# Side-chain chemistry of a minibinder against glutathione S-transferase

The site on this target, a glutathione S-transferase, posed a problem of mixed chemistry. Nonpolar side chains lay beside charged groups and glycine-rich loops, so a binder had to cover oily surface while leaving the neighboring polar atoms with partners, either its own groups or water. All structures and effects described here were predicted, and none came from a binding measurement.

Target sequence, which may be one domain of the protein: MSEPLLHLTERSLWDAARDRGTYEMATRGRTLQEEGFIHCSLRHQLPGVAALLYGSRAGSDELVVLVVDAERLAAPVRYEAVGPGGEEFPHVYGPIPVSAVVDVEVWTGGEAASA

Starting minibinder, 63 residues: MSERERMAERVRELFERGELPEKVGGRPRSRLSVAMLMYLYFYNSDPEMARRIKARYFADLDQ

In the starting model, binder helix 1 lay against the target loop from Val82 to Gly85. Helix 2 crossed the target's Phe89 and a short target helix running from Pro47 to Leu53, and helix 3 met the end of that helix and the target's Arg28. Each variant was a single substitution, chosen by a script and made in the best design so far.

## The target helix and the Val82 loop

K54R, when placed in the starting design, seemed favorable to predicted binding. Lys54, in binder helix 3, had rested against the target's Leu52 and donated a hydrogen bond to the backbone of Ala51. Arginine kept the Leu52 contact and, in this model, bonded to the backbone of Leu52 instead. Carbonyls near the end of a helix often lack partners, and the broad guanidinium group may have reached them more easily than the lysine amine did. K54R was carried forward.

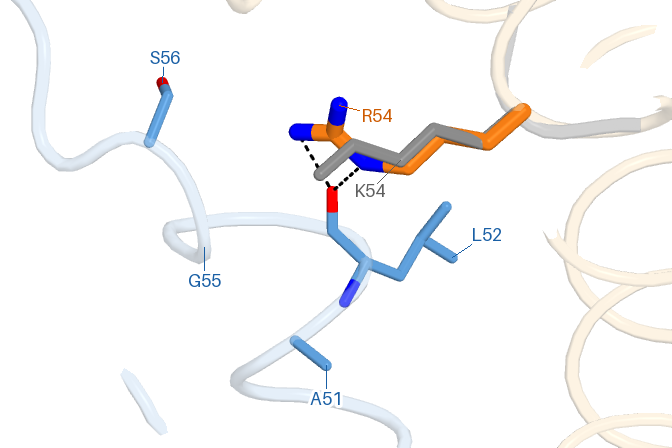
K54R is shown with the old side chain in gray, the new one in orange, and target residues Ala51, Leu52, Gly55 and Ser56 in blue. These views use one predicted model apiece and draw its polar contacts as dashes; only those that persist from model to model count as bonds in the text.

The modeled complex suggested that V11L, versus the best design so far, tightened binding to the target. Val11 in binder helix 1 had only grazed the target's Val82, whereas the longer leucine settled against it. Elsewhere, the binder's Ser33 gained a hydrogen bond to the target's Glu35. Better burial of Val82 was a plausible cause, although the new polar contact may have contributed. V11L was kept alongside K54R.

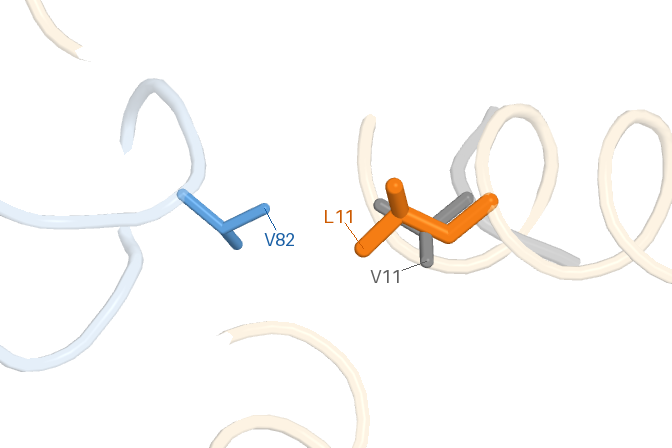
V11L is shown beside the target's Val82.

R54F raised a flag for a possible loss of predicted affinity. In the best design so far, the binder's Arg54 bonded to the target backbone at both Ala51 and Leu52. Phenylalanine still leaned on Leu52, but its ring had no donor for those carbonyls. Taken with the lysine result, this suggested that position 54 depended on well-placed hydrogen bonds as well as nonpolar contact. Arg54 stayed.

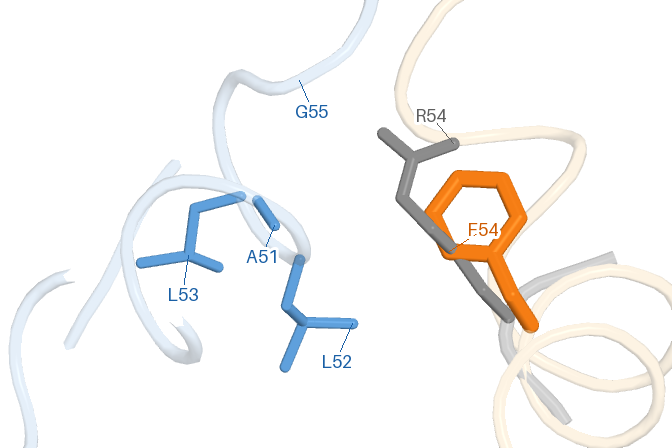
R54F is shown with target residues Ala51, Leu52, Leu53 and Gly55.

Relative to the best design so far, E3R was predicted to give a roughly equivalent binder. Glu3, near the start of binder helix 1, had lain against the target's Pro84, while arginine only brushed Pro84 and Gly85. Neither target residue carries a charge, which may explain why reversing the binder's charge mattered so little. The substitution was not kept.

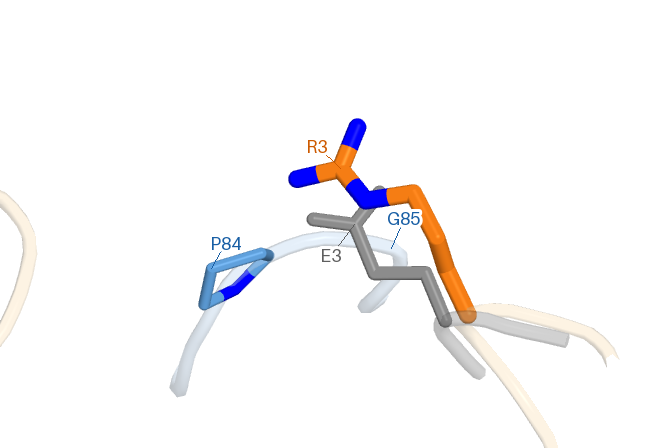
E3R is shown near the target's Pro84 and Gly85.

## The Arg28 patch and the surface around Val82

With L61R, binding was expected to decrease relative to the best design so far. Leu61 in binder helix 3 had contacted both Arg28 and Leu53 of the target. Arginine stayed against Arg28 and formed backbone-mediated hydrogen bonds with it, but lost Leu53 and brought its own positive charge close to that of Arg28. The new bonds apparently did not repay the lost nonpolar contact and the likely repulsion. Leu61 was retained.

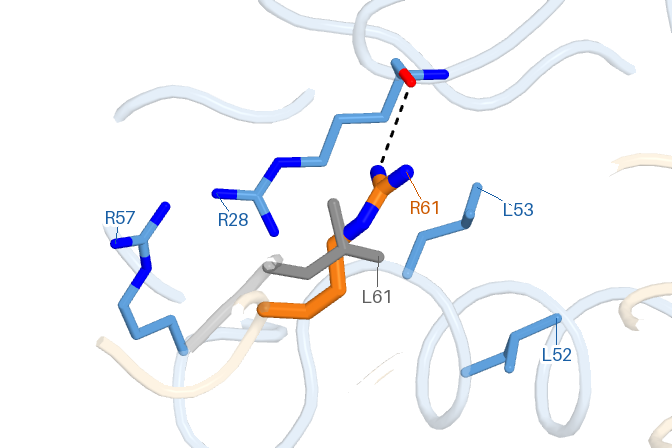
L61R is shown among target residues Arg28, Leu52, Leu53 and Arg57.

Relative to the best design so far, V24A seemed to leave predicted complex formation unaffected. This binder loop residue touched the target's Val82 as either valine or alanine. In the variant, the binder's neighboring Gly25 also made a main-chain hydrogen bond with the target's Ala81. Either the extra bulk of valine was dispensable or the new bond offset its removal. Val24 remained.

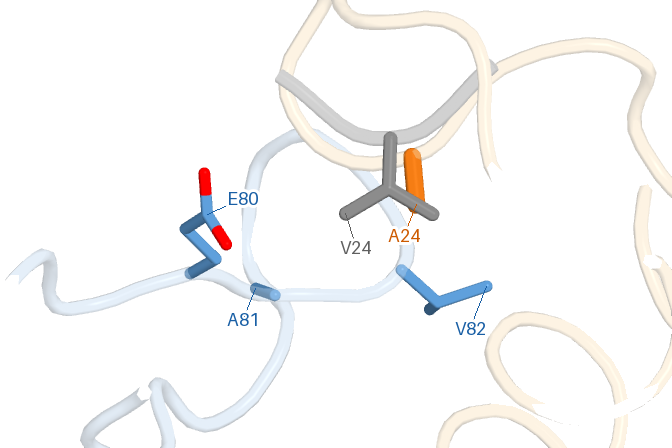
V24A is shown with target residues Glu80, Ala81 and Val82.

It seemed that L37M, when placed in the best design so far, was inconsequential for computed binding. Leu37 in binder helix 2 had fitted against the target's Val82, Phe89 and His91. Methionine kept only Val82, while the binder's Asp62 picked up a contact with the target's Ser56. Losing the aromatic neighbors might have been costly, and the contacts did not clearly explain why it was not. Leucine was left in place.

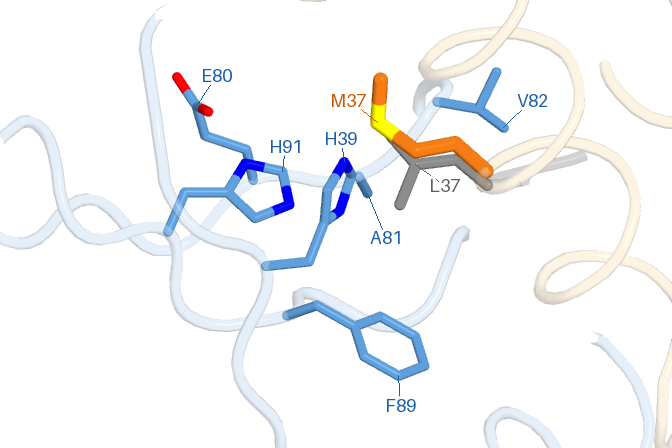
L37M is shown with target residues including His39, Val82, Phe89 and His91.

The modeled complex suggested that L11K did not appreciably change binding versus the best design so far. Lysine at binder position 11 still reached the target's Val82, as did the binder's Met38 in this variant. Meanwhile the binder's Glu3 and Met7 lost touch with the target's Pro84 and Gly83, respectively, and binder Ser33 lost its bond to target Glu35. The methylene chain of lysine could plausibly stand in for leucine, both having more reach than the original valine. Leu11 was kept.

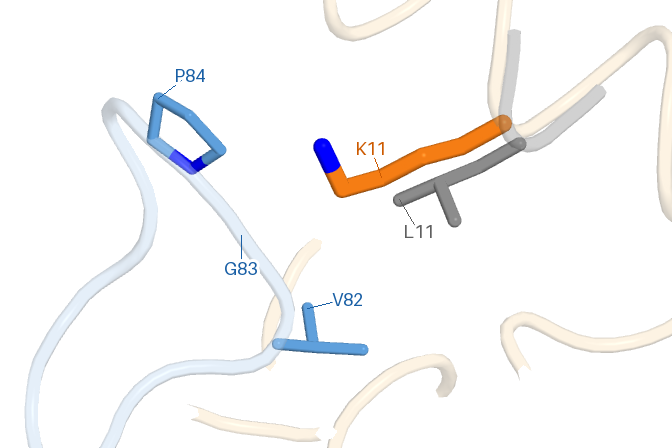
L11K is shown next to target residues Val82, Gly83 and Pro84.

L61T was flagged for a possible large loss of predicted affinity. Threonine at binder position 61 preserved the contact with the target's Arg28 and added a hydrogen bond to the backbone of Leu52, but no longer met Leu53. As with arginine, polar bonding had replaced the Leu53 contact and the design had suffered, which pointed to a need for nonpolar bulk here. The poor helix propensity of threonine may have added to the cost. The variant was dropped.

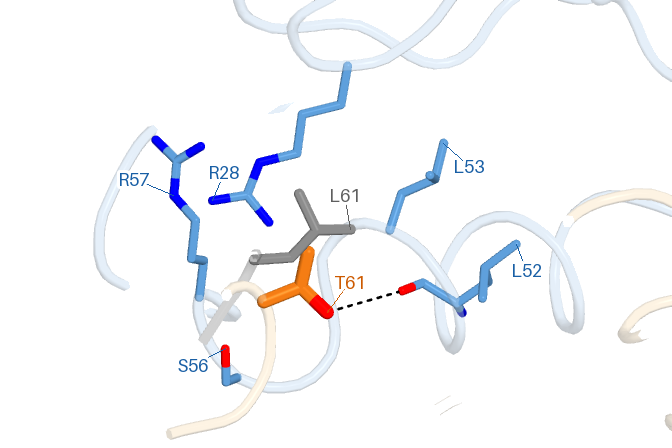
L61T is shown with target residues Arg28, Leu52, Leu53, Ser56 and Arg57.

## The binder loop along the Glu80 strand

Relative to the best design so far, K23W made an about equally good binder in the prediction. Lys23 in the binder loop had made only glancing contact with the target's Val82, whereas tryptophan lay against Glu80 and Ala81. The added contact brought no clear benefit, perhaps because the ring covered a partly polar surface. It was not carried forward.

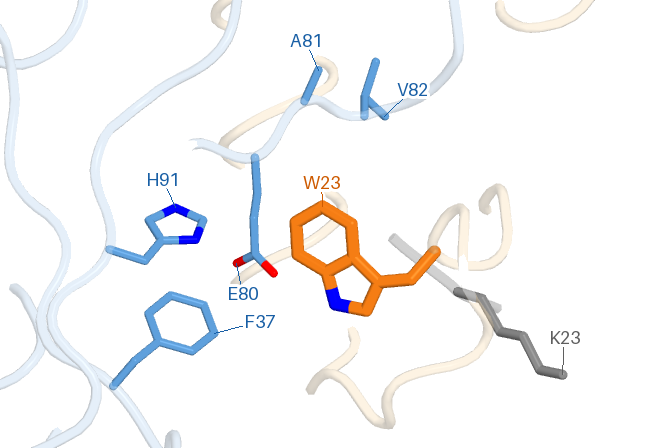
K23W is shown with target residues Phe37, Glu80, Ala81, Val82 and His91.

R27Q seemed to leave modeled complex formation about where the best design so far had it. The binder's Arg27, in the same loop, had pressed against the target's Arg78, bringing like charges together. Glutamine removed that pairing but also gave up most of the contact. The two effects may have canceled, or both may have been small. Arg27 stayed.

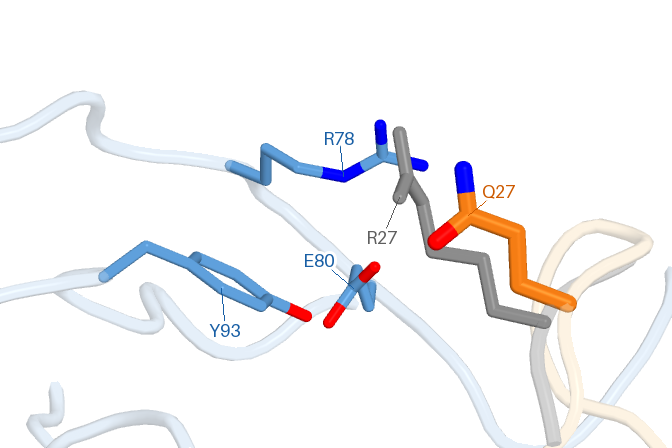
R27Q is shown near target residues Arg78, Glu80 and Tyr93.

## The two ends of the target helix

Once Y43M was introduced, binding was expected to fall far below that of the best design so far. Tyr43 in binder helix 2 had spread across the target's Pro47, Gly48 and Ala51. Methionine reached only Gly48, and a new contact between the binder's Met36 and the target's Val49 did not make up the difference. Small residues like those under Tyr43 leave a shallow surface, which a flat, rigid ring probably covered better than a narrow, flexible chain. Tyr43 was retained.

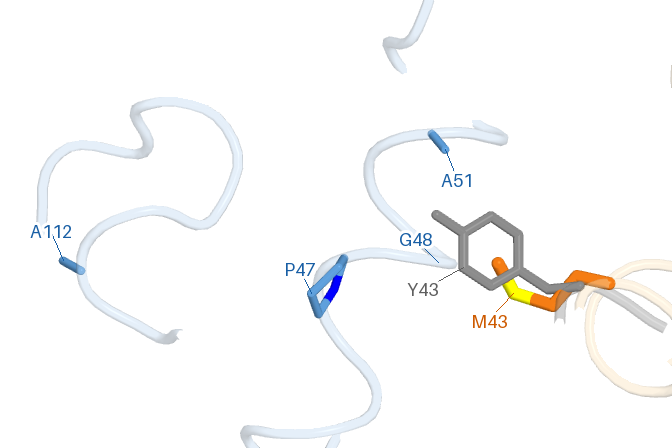
Y43M is shown with target residues Pro47, Gly48, Ala51 and Ala112.

It seemed that D62P, placed in the best design so far, was unfavorable to predicted binding. Asp62, at the end of binder helix 3, had no persistent target partner in that design, while proline touched the target's Arg28. The contacts therefore did not explain the loss. Proline lacks an amide hydrogen and restricts the backbone, so it may have disturbed the helix beside the binder's Leu61. Asp62 remained.

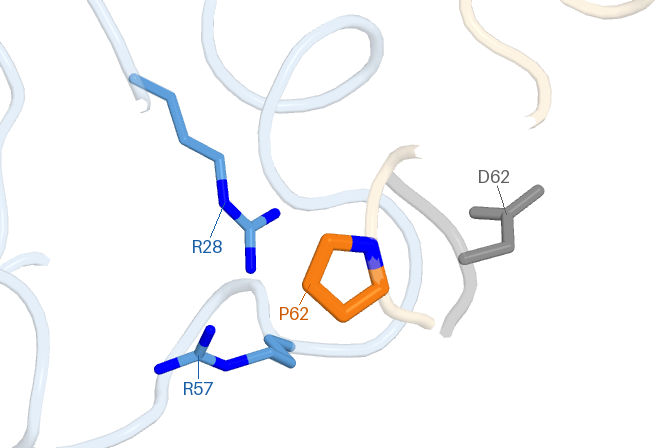
D62P is shown beside the target's Arg28 and Arg57.

## The glycine-rich loop and the Arg30 edge

The modeled complex suggested that E3K left binding much the same as in the best design so far. Lysine at binder position 3 rested on the target's Pro84 just as glutamate had. With glutamate, arginine and lysine all faring alike, the sign of the charge appeared unimportant here. Glu3 was kept.

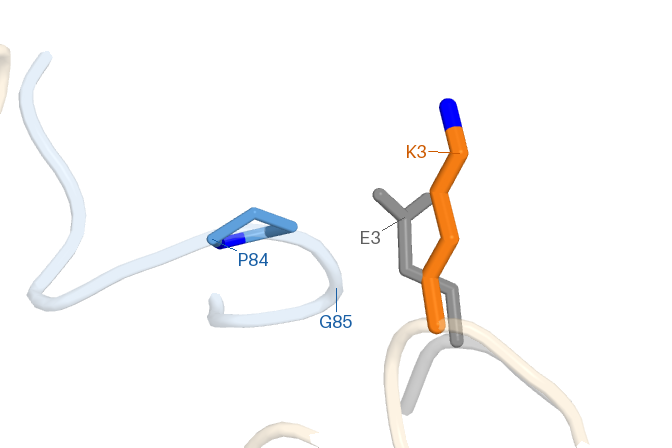
E3K is shown with the target's Pro84 and Gly85.

K23S was flagged as possibly neutral for predicted affinity. Serine, like lysine before it, only skimmed the target's Val82. Binder position 23 had now tolerated a long cation, a large aromatic and a small polar group, suggesting that it contributed little to the interface. Lys23 stayed.

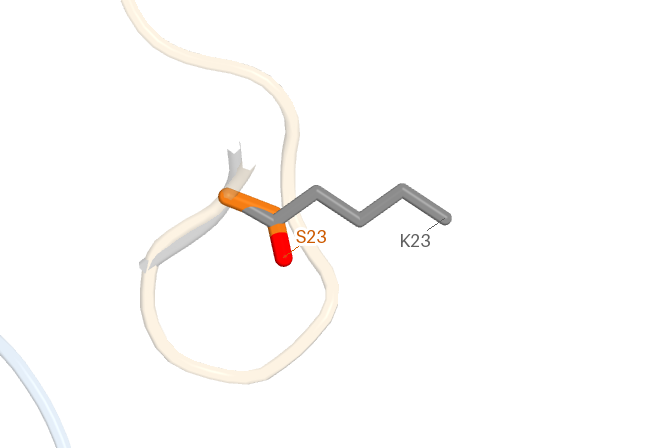
K23S is shown with no target residue close enough to be drawn.

Relative to the best design so far, Y41F was predicted to make a better binder of the target. In binder helix 2, both Tyr41 and Phe41 lay against the target's Val82 and Gly86, so the contacts alone did not account for the gain. The tyrosine hydroxyl had shown no hydrogen bond to the target, and removing it may have avoided the cost of stripping water from an unpaired polar group. Y41F was carried forward.

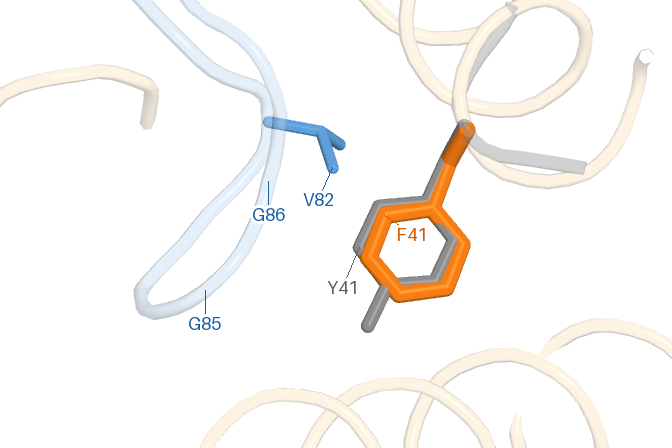
Y41F is shown with target residues Val82, Gly85 and Gly86.

Relative to the best design so far, now containing Phe41, L32W seemed to leave predicted complex formation unaffected. Leu32 in binder helix 2 had touched the target's Arg30, and tryptophan extended this to Thr27 and Leu53. However, the backbone of the binder's Leu61 lost a hydrogen bond to the target's Ser56, which may have offset the wider coverage. Leu32 was retained.

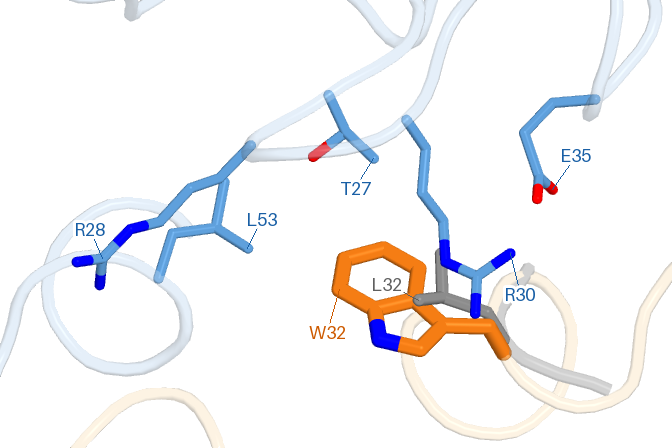
L32W is shown among target residues Thr27, Arg28, Arg30, Glu35 and Leu53.

## The interface as a whole

The best design overall combined K54R, V11L and Y41F. It was predicted to be far better than the start, and its interface was modeled with confidence.

Final sequence: MSERERMAERLRELFERGELPEKVGGRPRSRLSVAMLMYLFFYNSDPEMARRIRARYFADLDQ

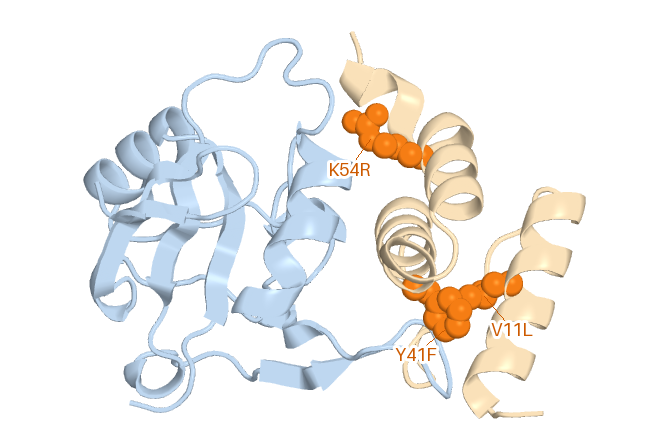
The final complex is shown with the target in pale blue, the binder in pale orange, and the side chains that differ from the start as orange spheres.

The predictions favored a binder that covered the target helix closely. They called for a broad ring such as tyrosine at binder position 43, over the target's Pro47, Gly48 and Ala51, and a nonpolar side chain such as leucine at 61, against Arg28 and Leu53. At 54 they favored a hydrogen-bond donor for the backbone of Ala51 and Leu52, with arginine the best of those tried. Around the target's Val82, they preferred phenylalanine to tyrosine at binder position 41, and a side chain with more reach than valine at 11.

The binder's Met36, Tyr39, Leu40 and Phe58 supplied further nonpolar contact, while its Arg29 paired with the target's Glu80 and its Ser30 and Ser33 bonded to Glu35. These were never varied, so their importance was untested. Binder positions 3, 23, 24, 27, 32 and 37 tolerated the substitutions tried without clear gain.

The changes to avoid, as modeled, were polar or positive replacements for the binder's Leu61, a flexible chain in place of Tyr43, a side chain unable to donate hydrogen bonds at 54, and proline at 62. Extra contact alone was no guarantee of a gain, and the predictions favored side chains whose shape and polarity matched the target surface beneath them.